Designing a minibinder against a Polyangium DUF4142 protein

The target is a DUF4142 domain-containing protein from Polyangium, possibly just one domain of it. The site is mostly helical, with some loop, and mixes hydrophobic and charged side chains.

Target sequence: MNKFFMAIMLATMGMSSVALAETPEEEAAAELAVAYDDAQFVKAAASSNLWSVKAARLAVRLAKNSKVEALALQDLAEHVNVTEGIEALAGKFGVEMPTELEPLGESLFQRLSNLQGNRFDRAYLHTVIESHRYDVAILSLALSSSRDADVKAFAEKNLPILRGHLDAAQEILRTLPQE

Our starting binder, 73 residues with two helices: DDDEEMIEEIKEVKKAISKVYKKLMAKLIEKLKNESDPEKKKKIKKMISEANFIVQQIMFLIRLMLPLLKEKS

Here is the predicted structure of the unmutated complex.
């Protein structure tokens, strides 16, 4: 399981998928590859959720295509709900909730905000796809690795929702003009 | 054009980060495997988890950069 999760996480971050373990050292490393930590998971989820809320709120205002606007509305509502779950976990594990994006994230948000029309729609959908791949990866790791019932419940509840958003974004993107 | 050059540079940076990350994680995992002190093991596990989530966040932001650079205002 740990090496399978490592391969999934690397693939969703854009790292190439490699054959799992070809030597005894790689097998041992794969078994120990991820020393999961609940507080670090909560930090990662909180940061990603902040991006999703900000990006969805922007898309509600700027989307040209009605399906993109509908996805943005759904994504905004669901990630606002996710914020409540993350806040509870953050309180439990002593994690401070972020109120601002990291500098690179803020720069990317500003670039997204300067786009219009079909170019905005396409860029937003790409950001949804990438952010939800990331979310699925980290929640999947938490579900399989955490010994905390609240973390597992949070991951179990939200994984199908995030997979649904990912699938919807990919489908809408396939229907949009290329330029 | 400048955007295509920047995209290729970002892809090379992504490859370099992935390579360094894999080497670091292999070393930390080997150190964890050979450590018998429970307190030191906990510290190494936290280092591994923190490094993993930090690199994941960096790679996530890099992946966001590529489509945003392709879509010009």
């Amino acid at each position: 399981m740990n090496k399978f999760f490592m391969a999934i996480m690397l693939a969703t971050m854009g790292m190439s998928s490699v054959a799992l373990a070809e030597t005894p050292e790689e097998e041992a490393a794969a078994e120990l590859a991820v020393a999961y930590d609940d507080a670090q998971f909560v930090k990662a989820a909180a940061s990603s959720n902040l991006w999703s809320v900000k990006a969805a709120r922007l898309a509600v205002r700027l989307a040209k295509n009605s399906k993109v606007e509908a996805l943005a509305l759904q994504d905004l509502a669901e990630h606002v709900n996710v914020t409540e779950g993350i806040e509870a976990l953050a309180g439990k594990f002593g994690v401070e909730m972020p109120t601002e994006l990291e500098p690179l994230g803020e720069s990317l948000f500003q670039r997204l905000s300067n786009l219009q029309g079909n170019r905005f729609d396409r860029a937003y959908l790409h950001t949804v796809i990438e952010s939800h791949r990331y979310d699925v990866a980290i929640l999947s790791l938490a579900l399989s690795s955490s010994r905390d019932a609240d973390v597992k419940a949070f991951a179990e509840k939200n994984l199908p929702i995030l997979r649904g958003h990912l699938d919807a974004a990919q489908e809408i993107l396939r229907t949009l003009p290329q330029e | 054009d400048d955007d295509e050059e920047m995209i290729e540079e970002i892809k090379e940076v992504k490859k370099a980060i992935s390579k360094v990350y894999k080497k670091l994680m292999a070393k930390l995992i080997e150190k964890l495997k050979n450590e018998s002190d429970p307190e030191k093991k906990k510290k190494i596990k936290k280092m591994i988890s923190e490094a993993n989530f930090i690199v994941q966040q960096i790679m996530f932001l890099i992946r966001l950069m590529l489509p945003l650079l392709k879509e010009k205002s």

Every structure and outcome here is computed, so effects on binding are informed guesses rather than measurements. Each step mutates the incumbent, the best binder so far.

Q: We begin with Q56M and F60H. Binder Gln56 grazes target Tyr134 and Ile138, and Phe60 rests against target Ser131 and Tyr134. How does the variant compare with the start?

A: It is predicted to bind more tightly and becomes the incumbent. Met56 makes the same light contacts, while His60 keeps the ring's packing and hydrogen-bonds to target Glu130. A polar ring may suit this partly polar patch, though either mutation could be responsible.

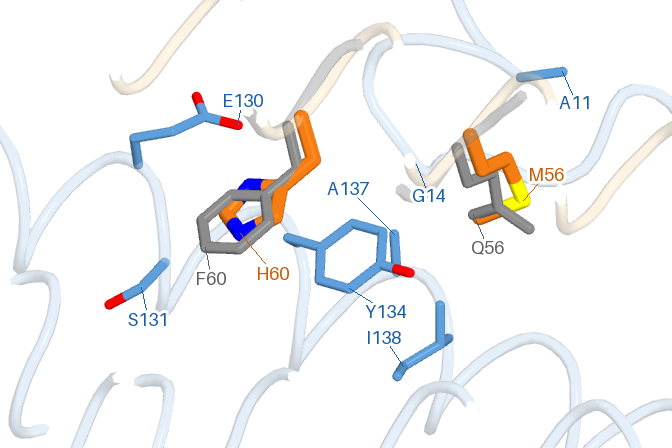
F60H and Q56M near target Glu130, Tyr134 and Ile138, with old side chains gray, new ones orange and target residues blue. Throughout, dashed lines are the polar contacts of just the one model drawn; the text counts only contacts that most of the models share.

Q: In L64M and L68E, binder Leu64 lies against target Trp51, Leu108, Thr127 and Glu130, and Leu68 against target Leu108, Leu112 and Thr127. Is affinity enhanced?

A: No, predicted affinity is diminished. Met64 keeps its partners, but Glu68 trades hydrophobic packing for a salt bridge to target Arg111. The binder shifts and His60 loses target Glu130. The bridge probably cannot repay the lost packing.

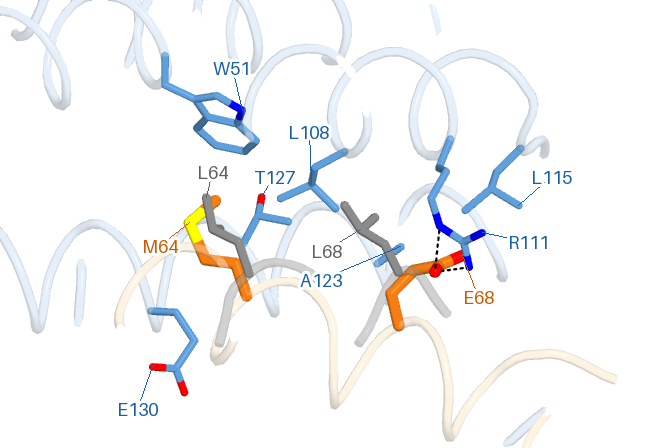
L64M and L68E near target Trp51, Leu108 and Arg111.

Q: Binder Met59 has no steady partner, while Glu71 touches target Leu115 and Ala123 and pairs with Arg122. Is binding better or worse after M59A and E71S?

A: Worse, the prediction says. Ser71 gains a backbone hydrogen bond with target Arg119, but the salt bridge goes and the binder moves. Either truncation could be the cause.

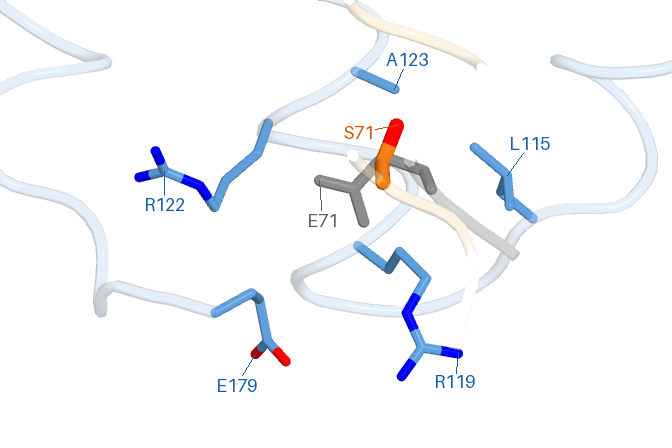
E71S near target Leu115, Arg119 and Arg122.

Q: N52Q lengthens binder Asn52, which only brushes target Leu141. How does this variant bind?

A: More tightly, by prediction, so we keep it. Gln52 still only brushes that leucine, and the contacts don't explain the gain. Glutamine's greater helix propensity might.

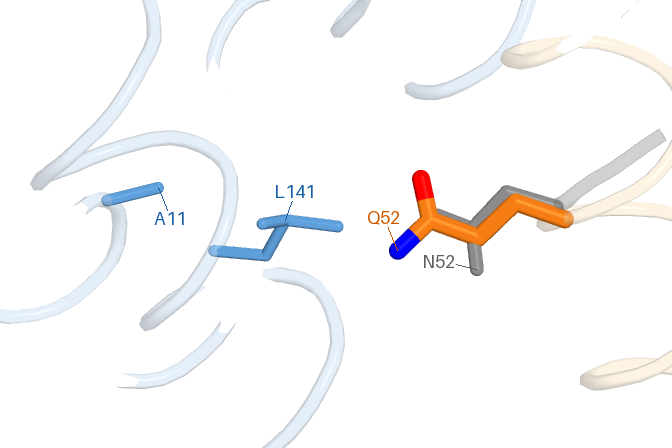
N52Q near target Leu141.

Q: Take D3E, I48V and L68D. Binder Asp3 has no steady contact, Ile48 touches target Ala35, and Leu68 sits among target Leu108, Leu112 and Thr127. Does affinity improve?

A: No, it is predicted to fall sharply, and the binder cannot be placed with confidence. A short, charged aspartate among leucines is the chief suspect, though it is not tested alone.

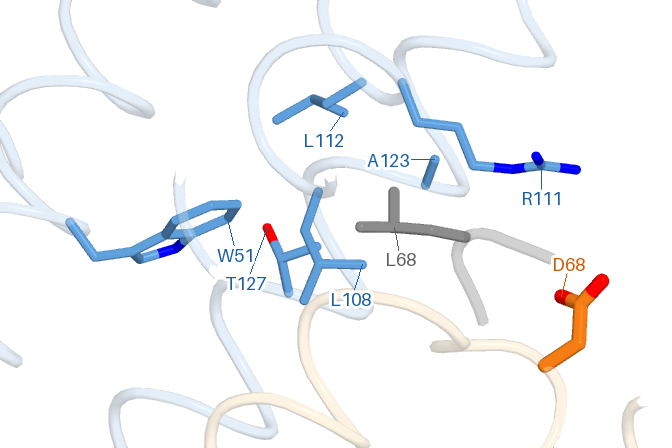
L68D, laid onto the earlier design's pose, near target Leu108, Leu112 and Thr127.

Q: Binder Met56 now leans on target Ile138. Better or worse after M56K?

A: Far worse in the prediction, with no reliable docking. Both glutamine and methionine are accommodated here, so the likely trouble is a charge in hydrophobic surroundings.

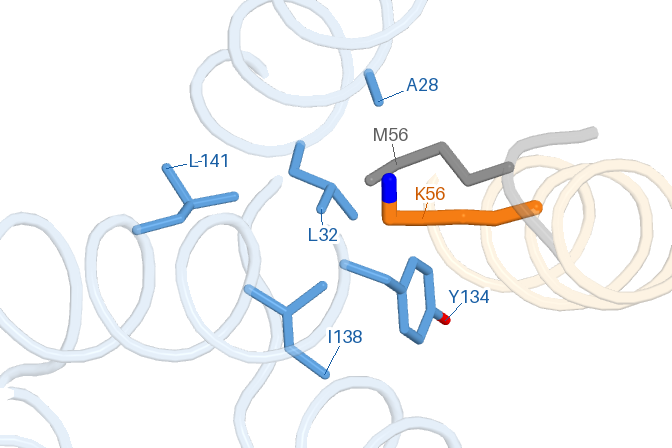
M56K near target Leu32, Tyr134, Ile138 and Leu141.

Q: Consider L64I and P67G. Binder Leu64 still meets target Trp51, Leu108, Thr127 and Glu130, and Pro67 meets target His126. How does the variant compare?

A: Its modelled binding is tighter, and both mutations stay. Ile64 lets go of target Thr127, Gly67 hardly reaches His126, and binder Leu61 gains target Leu108. Removing a proline may relax the helix, or isoleucine may fit better; we cannot separate the two.

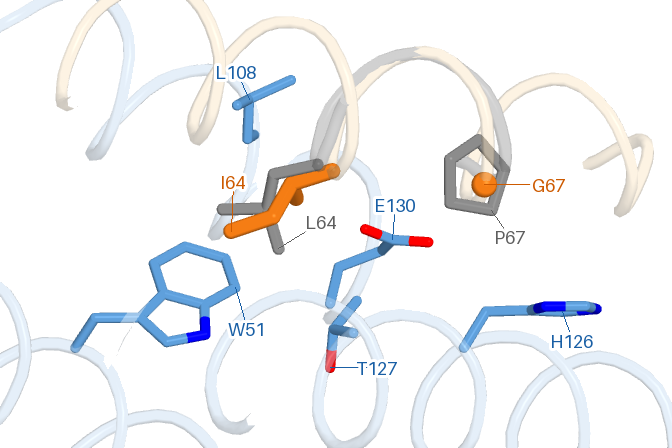
L64I and P67G near target Trp51, Leu108 and His126.

Q: Binder Arg63 forms a salt bridge with target Glu130, and Leu68 nestles among target Leu108, Arg111, Leu112, Ala123 and Thr127. Do R63H and L68W enhance affinity?

A: No, computed affinity is greatly diminished. His63 loses the bridge. Trp68 hydrogen-bonds to target Thr127 and the Ala123 backbone, but binder Glu71 and Lys72 lose contacts nearby. The bulky ring may push the helix end away.

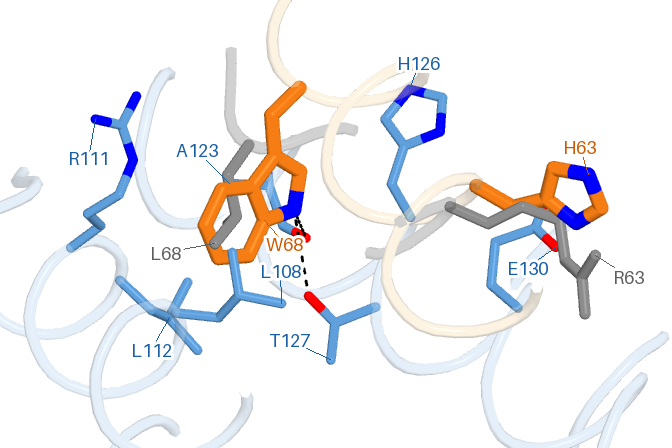
L68W and R63H near target Leu112, Ala123, Thr127 and Glu130.

Q: Binder Ser49 hydrogen-bonds to the backbone of target Asp37, and Ile64 touches target Trp51, Leu108 and Glu130. Better or worse after S49Q and I64W?

A: Much worse, by prediction, and no trustworthy arrangement emerges. Both side chains grow, so crowding at either position is plausible.

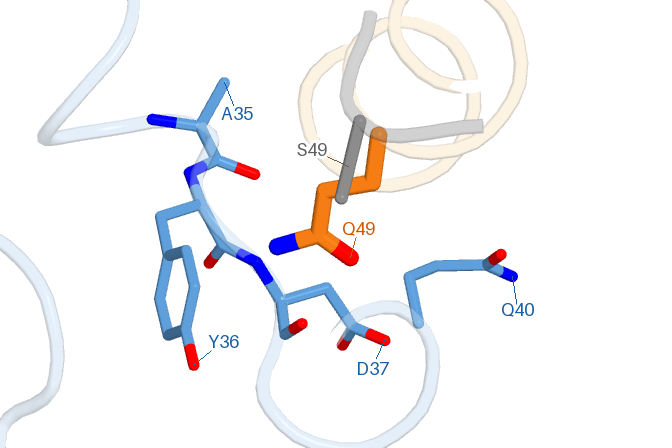
S49Q, laid onto the earlier design's pose, near target Asp37 and Gln40.

Q: H60R replaces binder His60, which lies against target Glu130, Ser131 and Tyr134. How does this variant bind?

A: About as the incumbent does, in the model, so histidine stays. Arg60 hydrogen-bonds to target Ser131 and keeps Tyr134, but forms no salt bridge with Glu130. A ring seems optional here.

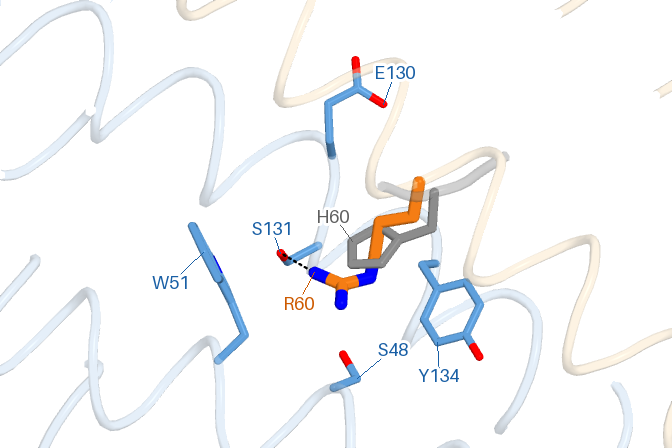
H60R near target Glu130, Ser131 and Tyr134.

Q: Now S49G, V55A and E71G. Binder Ser49 bonds to target Asp37, Val55 has no steady partner, and Glu71 pairs with target Arg122 while touching Ala123 and His126. Is affinity enhanced?

A: No, predicted affinity drops steeply. The glycines scarcely reach the target, the binder repositions, and its first helix loses contacts with target Glu27 and Glu31. Lost anchors or a less stable fold could be responsible.

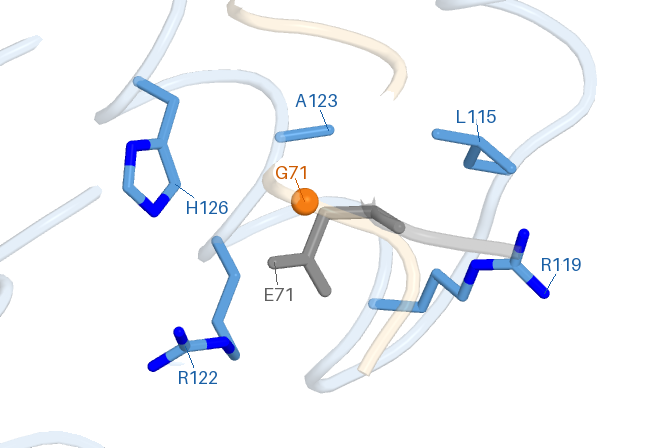
E71G near target Arg122, Ala123 and His126.

Q: L68I changes only the branching of binder Leu68, set among target Leu108, Arg111, Leu112, Ala123 and Thr127. Better or worse?

A: Worse, according to the model. Ile68 misses target Leu112 and Ala123, and the binder shifts, loosening its first helix's hold. This hollow apparently selects for shape as well as hydrophobicity.

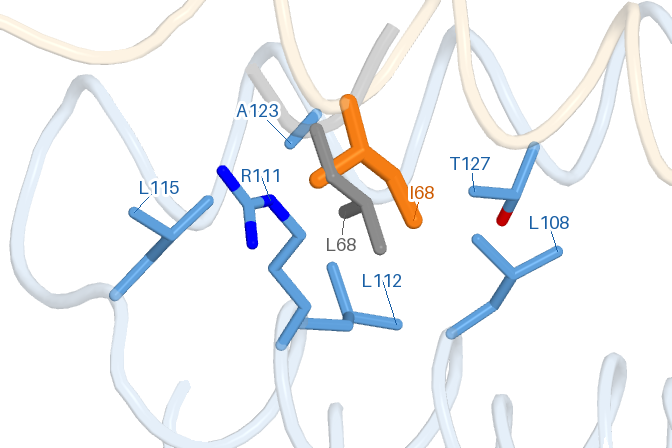
L68I near target Leu108, Leu112 and Ala123.

Q: Binder Lys45 touches target Ala35, and Leu61 covers target Leu104 and Leu108. How does the variant with K45Q and L61I compare?

A: It is predicted to bind far more weakly. Gln45 only skims the target loop. Ile61 keeps both leucines, yet the binder moves and its Leu68 loses target Leu112. Branching near the backbone may disturb how the helix sits, but neither mutation is isolated.

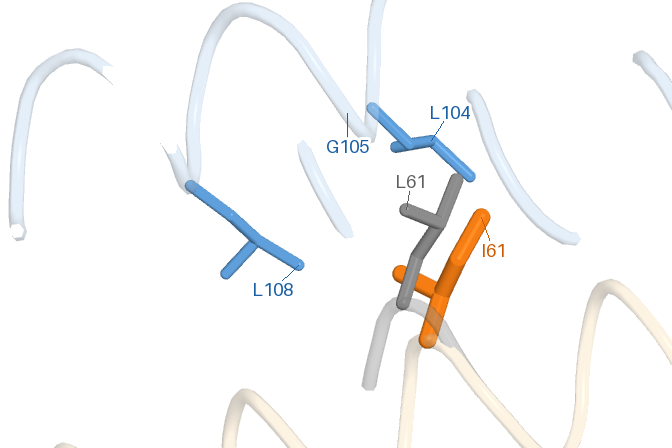
L61I near target Leu104 and Leu108.

Q: Try F53L, L61Y and I64V. Binder Phe53 sits among target Tyr36, Gln40, Phe41, Ala44, Ile138 and Leu141; Leu61 covers target Leu104 and Leu108; Ile64 meets target Trp51, Leu108 and Glu130. Does affinity rise?

A: No, the prediction is much weaker. Leu53 retains only target Gln40 and Ala44, Tyr61 adds Gly105, and Val64 loses Trp51. The binder is displaced, perhaps because several hydrophobic contacts change shape together.

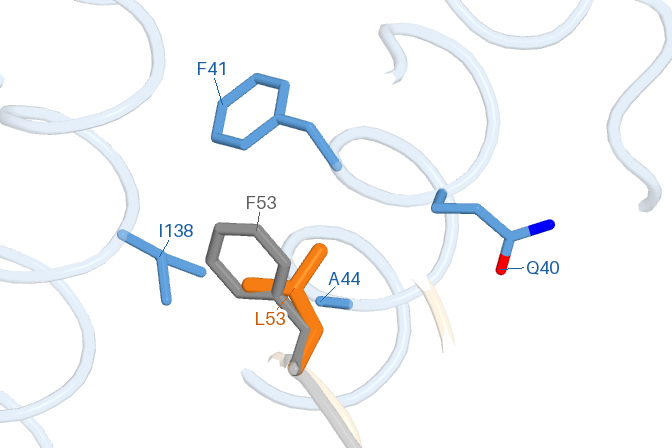
F53L near target Gln40, Phe41 and Ala44, with the old binder laid onto the new pose.

Q: Binder Phe53 has those same neighbors, Met59 has no steady contact, and Arg63 pairs with target Glu130. Better or worse after F53L, M59F and R63F?

A: Better, by prediction, and all three are adopted. Leu53 touches just target Gln40 and Lys43. Phe59 reaches target Ala28, Glu31, Leu32 and Tyr134, while Phe63 meets Ala28, Glu130, Arg133 and Tyr134. The binder resettles, its Lys14 forming salt bridges with target Glu27 and Glu31. The new aromatic packing probably outweighs the losses, and F53L evidently need not be costly in every combination.

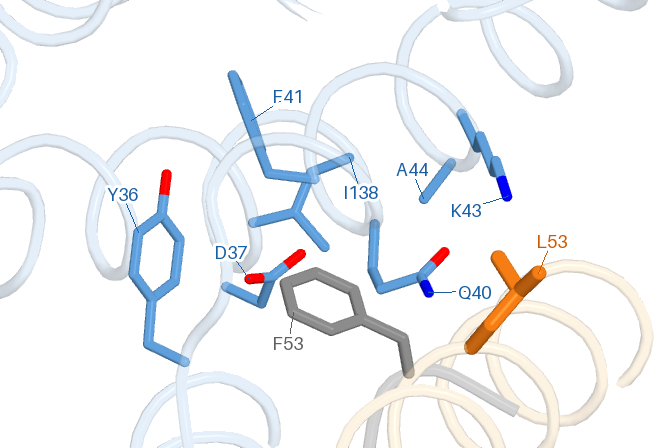
F53L near target Gln40, Phe41 and Lys43.

Q: F63M and M65L replace binder Phe63, with the partners just named, and Met65, which touches target Leu108. How does this variant bind?

A: Far more weakly, the model suggests. Both new residues keep the same partners, but binder Phe59 loses target Ala28, Leu66 loses Glu130, and Lys14 loses Glu27. The ring at 63 may brace this region, though M65L could contribute.

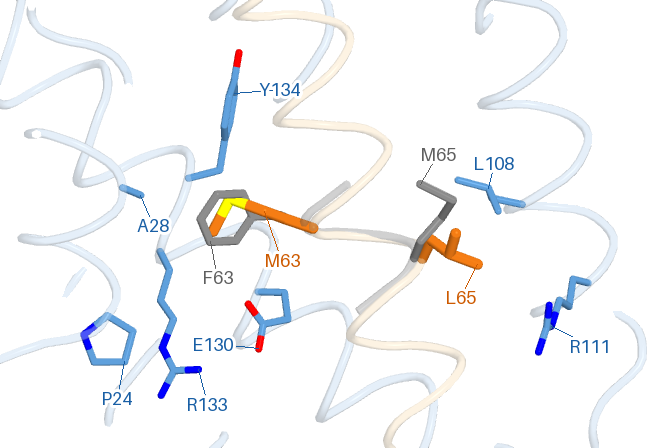
F63M and M65L near target Ala28, Leu108, Arg133 and Tyr134.

Q: Binder Ser49 now hydrogen-bonds to target Gln40, while Glu71 pairs with target Arg119 and contacts Arg122 and Ala123. Do S49G and E71G enhance affinity?

A: No, predicted affinity is comparable, and the incumbent stays. Those bonds vanish, along with others at the binder's tail, so they seem dispensable in this arrangement. That casts suspicion on V55A in the earlier trio, although the incumbent has since changed.

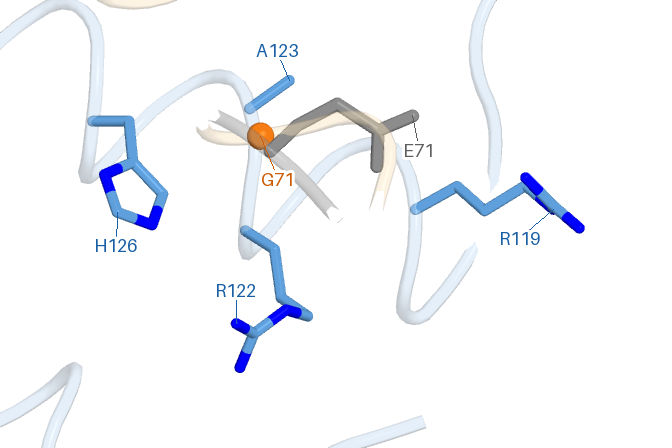
E71G near target Arg119, Arg122 and Ala123.

Q: Binder Val13 has no steady target contact, and Glu71 still pairs with target Arg119. Better or worse after V13L and E71G?

A: Neither; binding is expected to be similar, so we keep the incumbent. Leu13 finds no steady partner and Gly71 gives up the bridge. Exposed ion pairs often add little, since water competes for them.

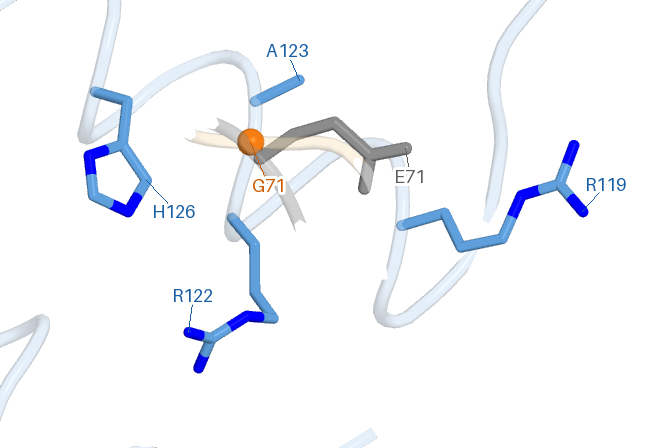
E71G near target Arg119, Arg122 and His126.

The best design carries N52Q, F53L, Q56M, M59F, F60H, R63F, L64I and P67G. It is predicted to bind far better than the start, with a confidently modelled interface.

Final sequence: DDDEEMIEEIKEVKKAISKVYKKLMAKLIEKLKNESDPEKKKKIKKMISEAQLIVMQIFHLIFIMLGLLKEKS

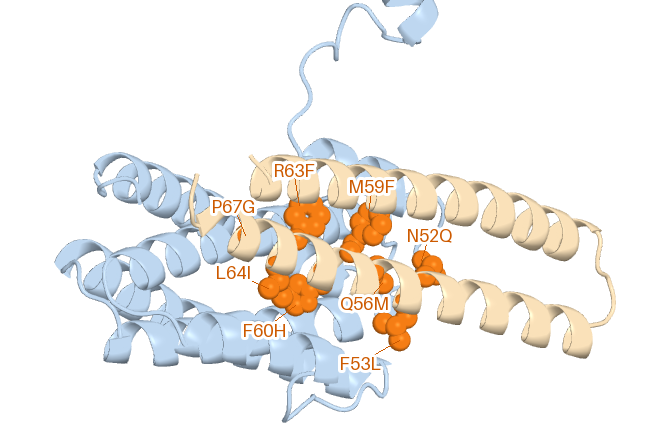
The final complex, with the target pale blue, the binder pale orange and side chains that differ from the start as orange spheres.

So what does this target want? The predictions favor a largely hydrophobic face on the binder's second helix. Leucine at 68 fits against target Leu108, Leu112 and Thr127, supported by Leu61, Ile64 and Met65 along the target's Leu104, Leu108 and Trp51. Phenylalanines at binder positions 59 and 63, favored as part of a combination, cover target Ala28 and Tyr134. Methionine suits 56, glutamine is preferred to asparagine at 52, and 60 accepts a polar residue that can hydrogen-bond. On the first helix, binder Lys14 complements target Glu27 and Glu31.

The predictions argue against lysine at binder position 56 and isoleucine at 68. Less certainly, since other mutations come along, they disfavor acids or tryptophan at 68, tryptophan at 64, replacing Leu61, and losing the ring at 63. In the final arrangement, the polar bonds from 49 and 71 appear optional, and close hydrophobic fit seems to matter more.